# Side-chain changes in a minibinder for a Nitrospira protein

The target is a chemoreceptor zinc-binding domain-containing protein from Nitrospira, possibly a single domain of it. The site is a largely helical surface with an adjoining loop, which a 72-residue minibinder faces with two helices.

Target sequence: MSNIIEQIDKAIGAHGAWKVKLRQNIDGTLALVPAEVGVDNRCEFGKWLYSLAGTPAASDPYYKEILELHKAFHKVAATVVTKVQSGDKPGAEASIGLKGDYTAASSKLTAKMMEWKRTAPKAA

Starting binder: QYSELAQKIARAQLPVFEELAEDAKNEGESPESEVVKIYARILKDFLEHIVRNPELRARLKKEYDFFKKILQ

Co-folded model of the target and the binder:
Amino acid sequence: MSNIIEQIDKAIGAHGAWKVKLRQNIDGTLALVPAEVGVDNRCEFGKWLYSLAGTPAASDPYYKEILELHKAFHKVAATVVTKVQSGDKPGAEASIGLKGDYTAASSKLTAKMMEWKRTAPKAA
Amino acid sequence: QYSELAQKIARAQLPVFEELAEDAKNEGESPESEVVKIYARILKDFLEHIVRNPELRARLKKEYDFFKKILQ
């Protein structure tokens, strides 16, 4: 079984990198597809989370909360891409800004990941 | 192994912290901002538990000190 702490560290980095990707999408330097961005089961963290189904880890309240926050994160990230495609660059920029809904979702997910890291079982 | 992965992840995160810090400078963010509090905690955890490379630590500490100053 993979080390939960290691997977959380990787996820924090990978999901932080999404802001850079969304900035590039807004600027026109990276093409993104809303339907692909919006699913929670194609990124490495999502694949790992779903691989824990049926294990004791899946009963952890942190796991359950992170699963939902991760879904919400991908959903809001997809809305940024949709706004860019529809010509609403100001809305997309506001979403990834300090007070935007993307930033709120990203910060909540990352904070909960760090809480889980503090309580997770040690690696075998 | 963990150290190398952690350094790569921290390097990928730096633009996020730097951009948010610049936004806060330009917009005059409030000390009670929940987002600023969350990112200060994230930066503290990186410095205390994740990153050992001195260059990366210095860059993270710069942003951490700035976020802390907002919260005072």
């Amino acid at each position: 079984m993979s080390n939960i702490i290691e997977q959380i560290d990787k996820a924090i980095g990978a999901h932080g990198a999404w802001k850079v990707k969304l900035r590039q999408n807004i600027d026109g330097t990276l093409a993104l597809v809303p339907a692909e961005v919006g699913v929670d089961n194609r990124c490495e963290f999502g694949k790992w989370l779903y691989s824990l189904a049926g294990t004791p880890a899946a009963s952890d309240p942190y796991y359950k909360e992170i699963l939902e926050l991760h879904k919400a994160f991908h959903k809001v990230a997809a809305t940024v891409v949709t706004k860019v495609q529809s010509g609403d660059k100001p809305g997309a920029e506001a979403s990834i800004g300090l007070k935007g809904d993307y930033t709120a979702a990203s910060s909540k997910l990352t904070a909960k990941m760090m809480e889980w890291k503090r309580t997770a079982p040690k690696a075998a | 192994q963990y150290s190398e992965l952690a350094q790569k992840i921290a390097r990928a995160q730096l633009p996020v912290f730097e951009e948010l810090a610049e936004d806060a400078k330009n917009e005059g963010e409030s000390p009670e901002s929940e987002v600023v509090k969350i990112y200060a905690r994230i930066l503290k955890d990186f410095l205390e538990h994740i990153v050992r490379n001195p260059e990366l630590r210095a860059r993270l500490k710069k942003e951490y000190d700035f976020f802390k100053k907002i919260l005072q």

All structures and outcomes here come from computation, and none has been measured. Each step mutates the best design so far, and its mutations carry forward only where stated.

## Step 1: E19D

Binder E19, in helix 1, rests against target K19 and forms a salt bridge with target R23. For the E19D variant, predicted affinity holds steady. Aspartate pairs with both basic residues, so a shorter acid appears sufficient, although binder I42 loses contact with target M114.

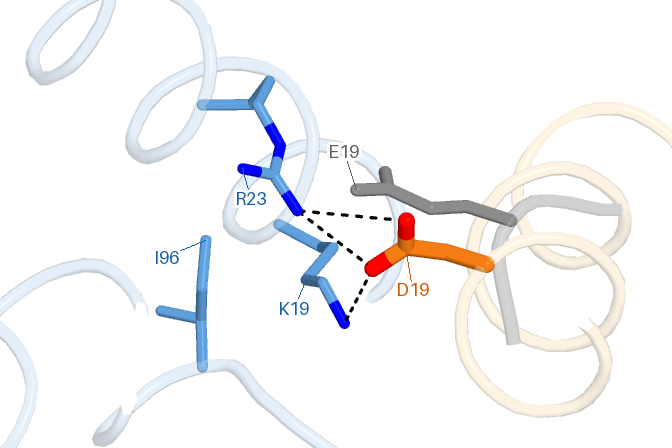
E19D near target K19, R23 and I96, with the old side chain gray, the new one orange and target residues blue. In every panel, a dashed line is a polar contact in that particular model; a bond that most other predictions lack is treated as absent in the text.

## Step 2: L5D+I9R

In helix 1, binder L5 touches target K10, while I9 covers target D9, I12 and G13. The predicted binding outlook for L5D+I9R is neutral. D5 has no lasting contact and R9 meets target K10 and G13, suggesting that neither large hydrophobic group is essential.

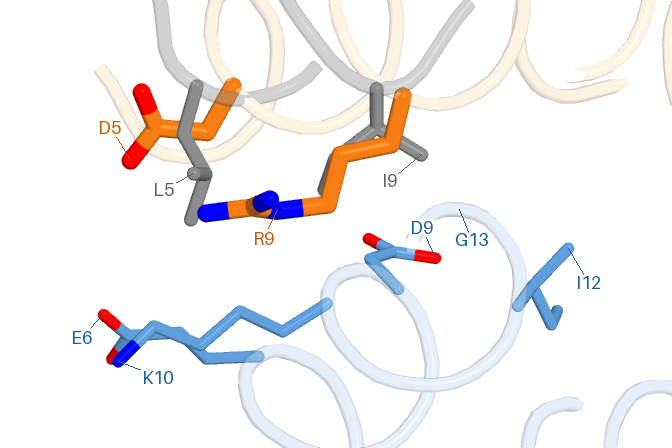
L5D+I9R beside target E6, D9, K10, I12 and G13.

## Step 3: D23L+A24I

Binder D23 grazes target K19, G97 and L98, and its helix 1 neighbor A24 grazes L98. With D23L+A24I, the binder is expected to bind less readily. No reliable arrangement of the complex emerges. Added bulk may fit poorly beside the target loop.

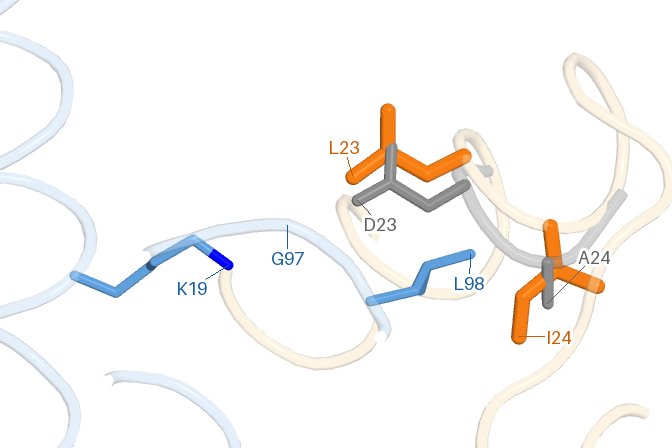
D23L+A24I beside target K19, G97 and L98.

## Step 4: E19K

This mutation reverses the charge of binder E19, the partner of target K19 and R23. Following E19K, modelled affinity decreases sharply. The binder cannot be placed with confidence, probably because lysine replaces a salt bridge with repulsion between positive charges.

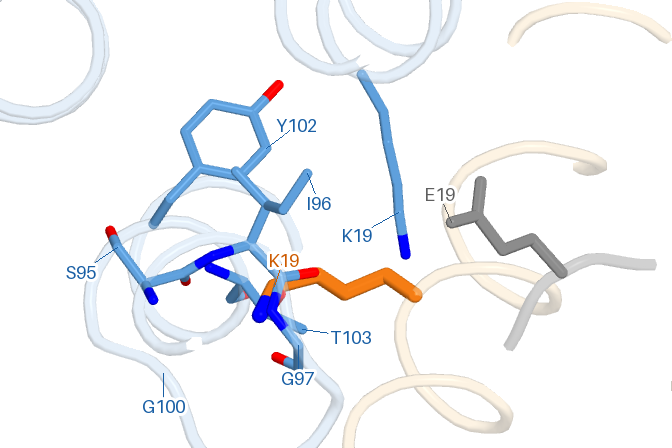
E19K, overlaid on the earlier pose, near target K19, I96, Y102 and T103.

## Step 5: R41E+I50P

In helix 2, binder R41 has no stable target contact and I50 only brushes target K117. The predicted affinity of R41E+I50P comes out far behind the best design so far. Its binding geometry is uncertain. Proline may disrupt the helix, though its effect cannot be separated from the charge reversal.

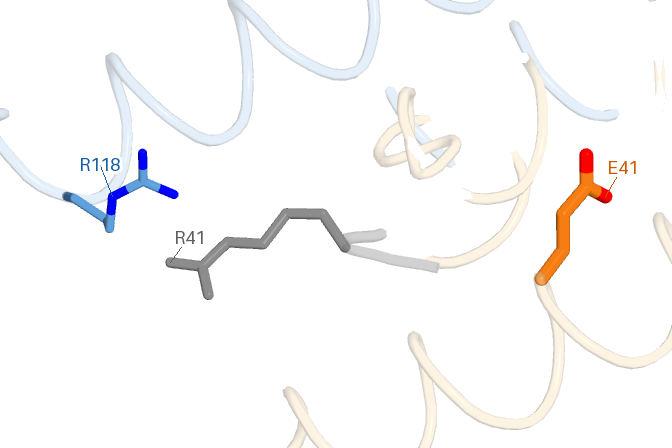
R41E, overlaid on the earlier pose, near target R118.

## Step 6: L20R

Binder L20, in helix 1, lies against L98 of the target loop. Compared with the best design so far, L20R shows a computed loss of affinity. No dependable pose results. A long, positive side chain plausibly suits neither that leucine nor nearby target K19.

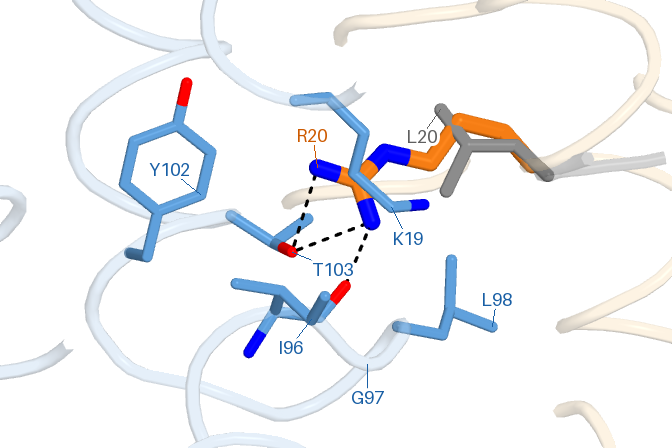
L20R among target K19, I96, L98 and T103.

## Step 7: E27D+D45E

Binder E27, in helix 1, skims target L98, while D45, in helix 2, touches target M114 and pairs with R118. For E27D+D45E, predicted affinity holds steady. D27 skims target K99, and E45 retains M114 while pairing with target K117, so one salt bridge apparently substitutes for another.

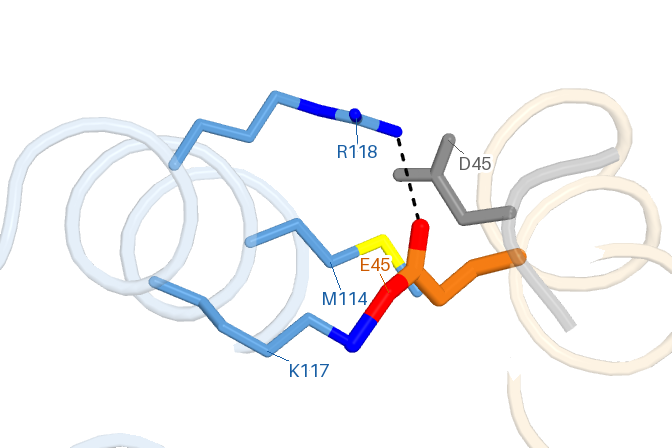
D45E beside target M114, K117 and R118.

## Step 8: I9E+I50H

Binder I9 sits over target D9, I12 and G13, and I50 just reaches target K117. The modelled binding outlook for I9E+I50H is neutral. E9 gives up target I12, while H50 hydrogen-bonds to K117. These changes may offset each other, or both may matter little.

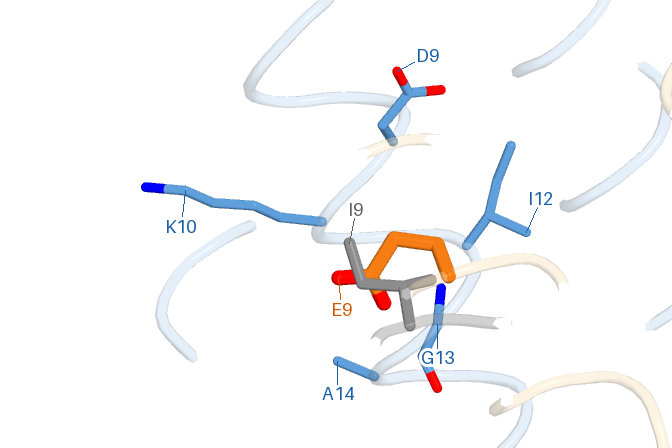
I9E beside target D9, K10, I12 and G13.

## Step 9: V16L+D45K

Binder V16, in helix 1, nestles against target G16, and D45 engages target M114 and R118. With V16L+D45K, the binder is predicted to bind far less readily. Its position is unresolved. Leucine could crowd the close approach to glycine, lysine could repel R118, or both.

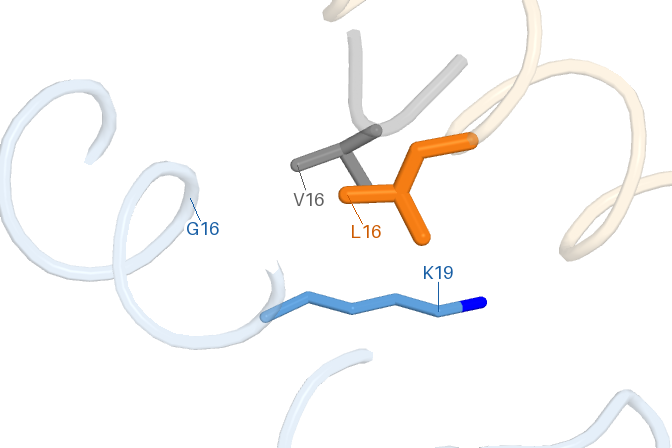
V16L beside target G16 and K19.

## Step 10: I9A

Alanine replaces binder I9, the branched residue facing target D9, I12 and G13. Following I9A, computed affinity increases greatly, and the mutation is kept. A9 still contacts target D9 and I12. Since the long arginine and glutamate brought no gain in their paired trials, small size is the likely advantage, perhaps letting the helices settle together.

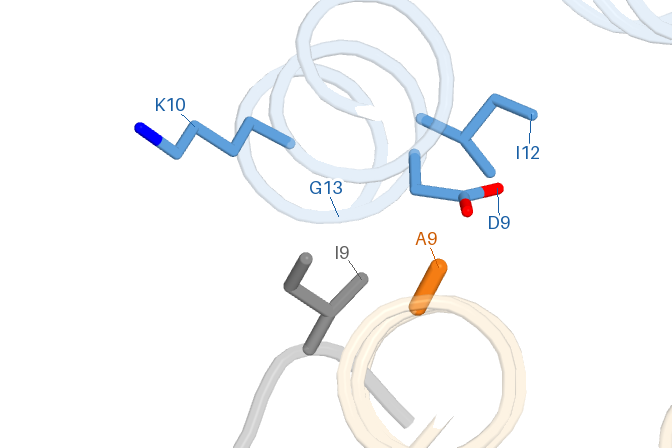
I9A beside target D9, K10, I12 and G13.

## Step 11: A12G

Binder A12, in helix 1, sets its methyl group against target G13. The predicted affinity of A12G comes out far behind the I9A design. The complex has no trustworthy geometry. Glycine probably removes a snug contact and makes the helix less stable.

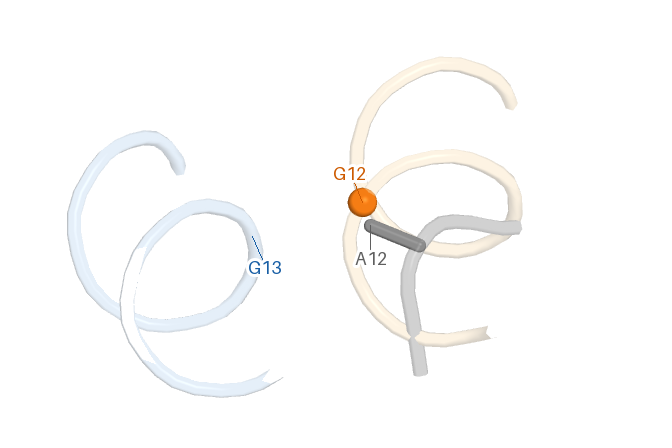
A12G, overlaid on the earlier pose, opposite target G13.

## Step 12: E27R

Binder E27 lies at the fringe of target L98 and K99. Compared with the best design so far, E27R shows essentially no change in modelled affinity. R27 makes no persistent contact, which may explain the tolerance for reversed charge. Elsewhere, binder P15 meets target V20.

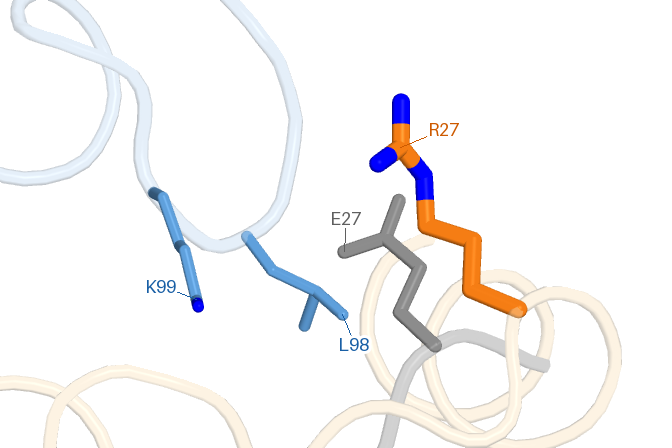
E27R near target L98 and K99.

## Step 13: L20A+I38N

Binder L20 now touches target L98 and T103, and I38, in helix 2, rests on target S107. For L20A+I38N, predicted affinity improves, and both mutations carry forward.

N38 hydrogen-bonds to S107 and also contacts target A111. A20 scarcely reaches L98, but binder D23 and E29 gain packing against target L98 and K99, respectively, while E19 loses its packing against target K19. A polar partner for the serine and less bulk by the loop may both help, but neither is tested alone.

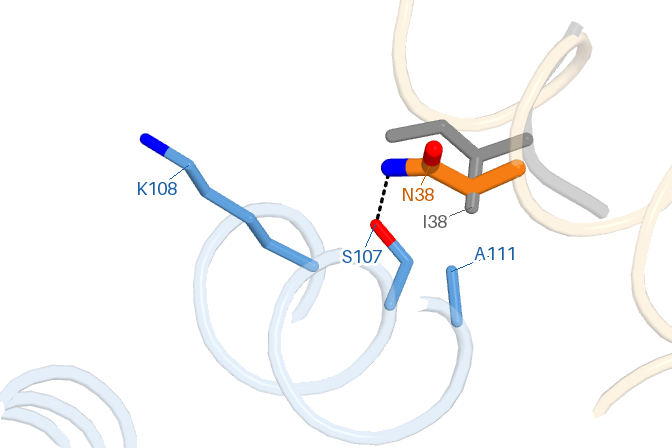
I38N beside target S107, K108 and A111.

## Step 14: Y2N+D45A

Binder Y2, in the opening loop, grazes target D9, while D45 touches target M114 and bridges to R118. The computed binding outlook for Y2N+D45A is neutral. N2 has no regular partner and A45 only brushes M114 and R118, so this salt bridge seems dispensable.

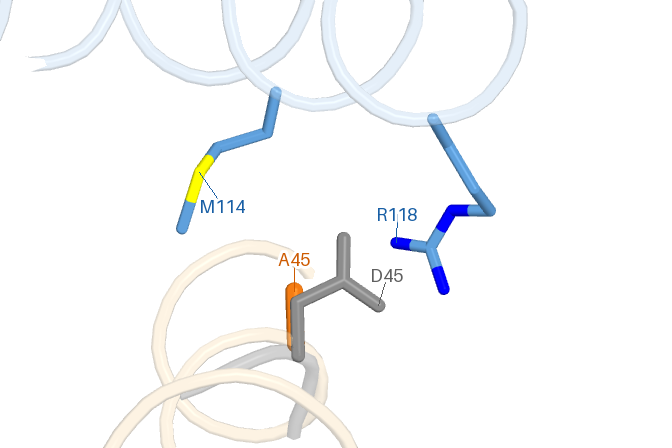
D45A beside target M114 and R118.

## Step 15: V16D+E19L

Binder V16 now leans on target K19, and E19 pairs with target K19 and R23. With V16D+E19L, the binder is expected to bind much less readily. D16 forms a salt bridge with K19, but L19 makes no sustained contact. The relocated acid apparently cannot replace the original pairing, and partly burying it may add a cost.

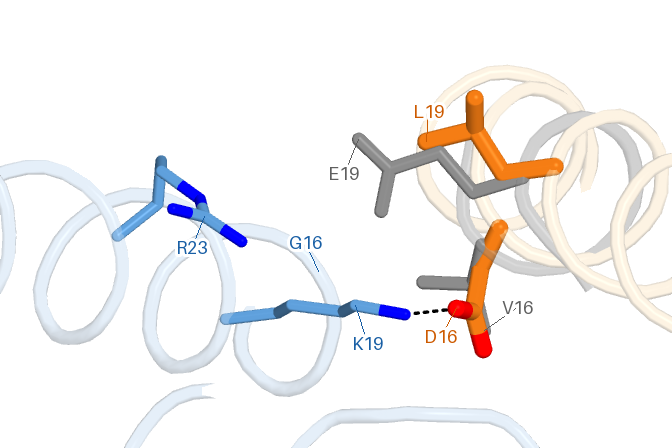
V16D+E19L beside target G16, K19 and R23.

## Step 16: D23F+N38S

Binder D23 contacts target L98, while N38 hydrogen-bonds to target S107 and touches A111. Following D23F+N38S, predicted affinity decreases steeply. F23 keeps L98, but S38 loses the hydrogen bond and A111, and binder E29 parts from target L98 and K99. Either site could account for the decline.

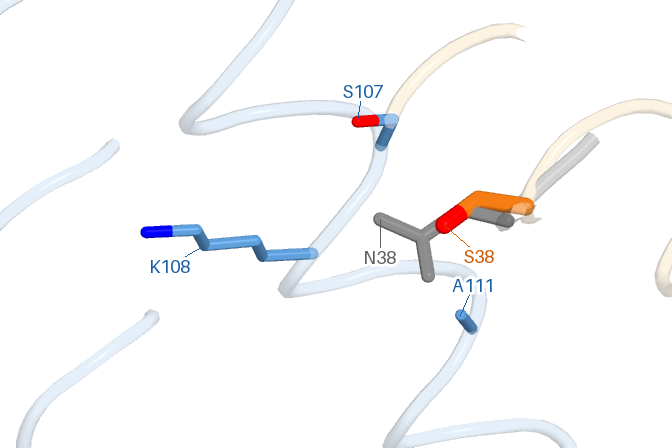
N38S beside target S107, K108 and A111.

## Step 17: L5A+Y39N

Binder L5 now meets target E6, and Y39, in helix 2, lies against target S107. The modelled affinity of L5A+Y39N comes out far behind the best design so far. Both replacements make only glancing contact. The salt bridges to target R23 and K99 vanish, as does binder I42's contact with target M114, suggesting that the whole binder shifts.

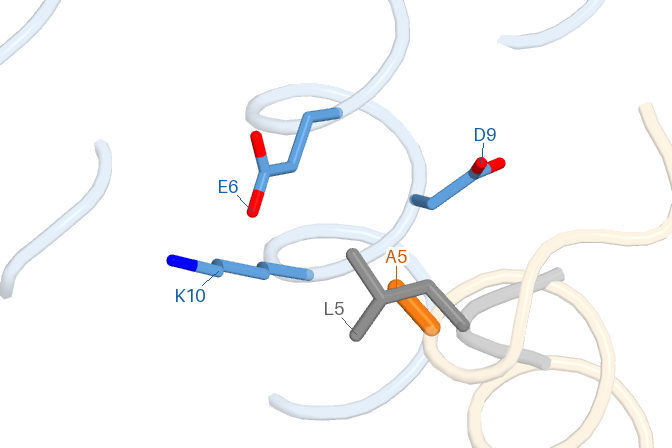
L5A beside target E6, D9 and K10.

## Step 18: Y2N+N38G

Binder Y2 skims target D9, and N38 engages target S107 and A111. Compared with the best design so far, Y2N+N38G shows a predicted loss of affinity. G38 lacks the hydrogen bond and binder E29 loses target K99, though D23 trades its packing on target L98 for a hydrogen bond to that backbone. Y2N is tolerated in step 14, making glycine the likelier cause.

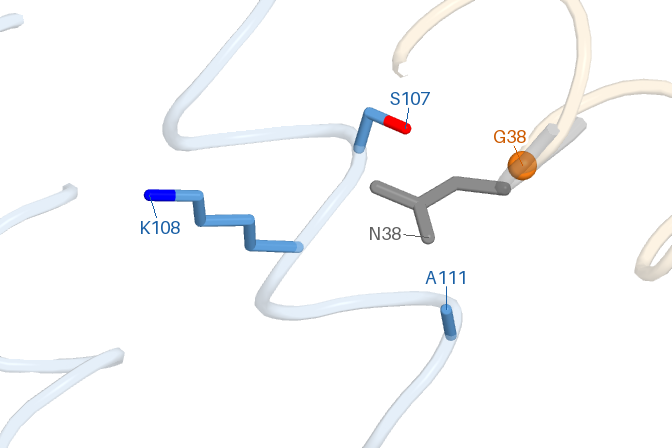
N38G beside target S107, K108 and A111.

## Step 19: E29A+I50S

Binder E29, in the loop between the helices, touches target L98 and forms a salt bridge with K99. Binder I50 brushes target M114 and K117. For E29A+I50S, computed affinity improves, and both mutations are kept. A29 only grazes L98, and S50 only grazes K117. The contacts do not explain the gain.

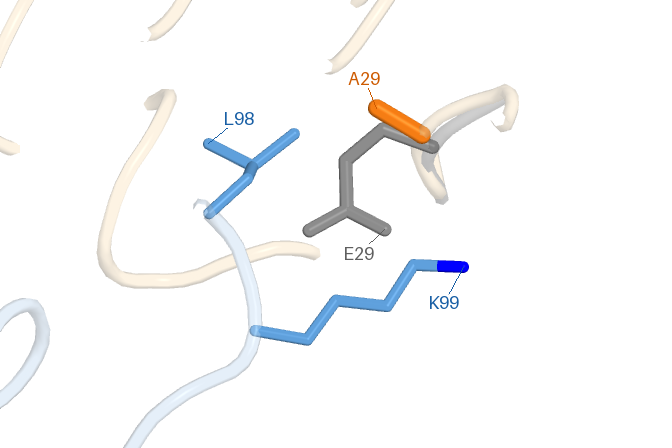
E29A near target L98 and K99.

## The design with I9A+L20A+E29A+I38N+I50S

This is the best design overall, with predicted binding far stronger than that of the start.

Final binder: QYSELAQKAARAQLPVFEEAAEDAKNEGASPESEVVKNYARILKDFLEHSVRNPELRARLKKEYDFFKKILQ

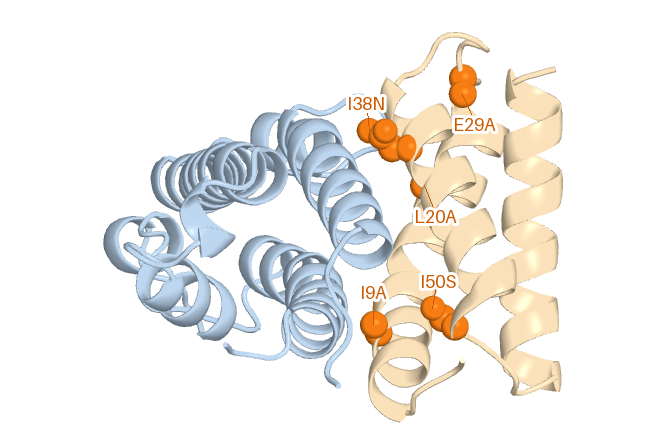
The final complex, with the target pale blue, the binder pale orange and side chains that differ from the start as orange spheres.

## What the target wants from a binder

Along helix 1, the predictions favor alanine at binder positions 9 and 12, facing target I12 and G13, with Q13 hydrogen-bonding to the I12 backbone. They also favor keeping valine at 16 and an acid at 19 to pair with target K19 and R23. Near target L98, the preferred design has alanines at 20 and 29 and an aspartate at 23 that hydrogen-bonds to the loop backbone.

Along helix 2, they favor asparagine at 38 as a hydrogen-bond partner for target S107, with Y39 alongside. Binder V35, I42 and F46 supply hydrophobic packing from target T103 to M114, although no step tests them. Positions 2, 27 and 45 allow some variation.

The predictions argue against positive charge at binder position 19 or 20 and glycine at 12. On the weaker evidence of paired mutations, they also disfavor leucine or aspartate at 16, hydrophobic bulk at 23, serine or glycine at 38, shrinking 5 and 39 together, lysine at 45 and proline in helix 2.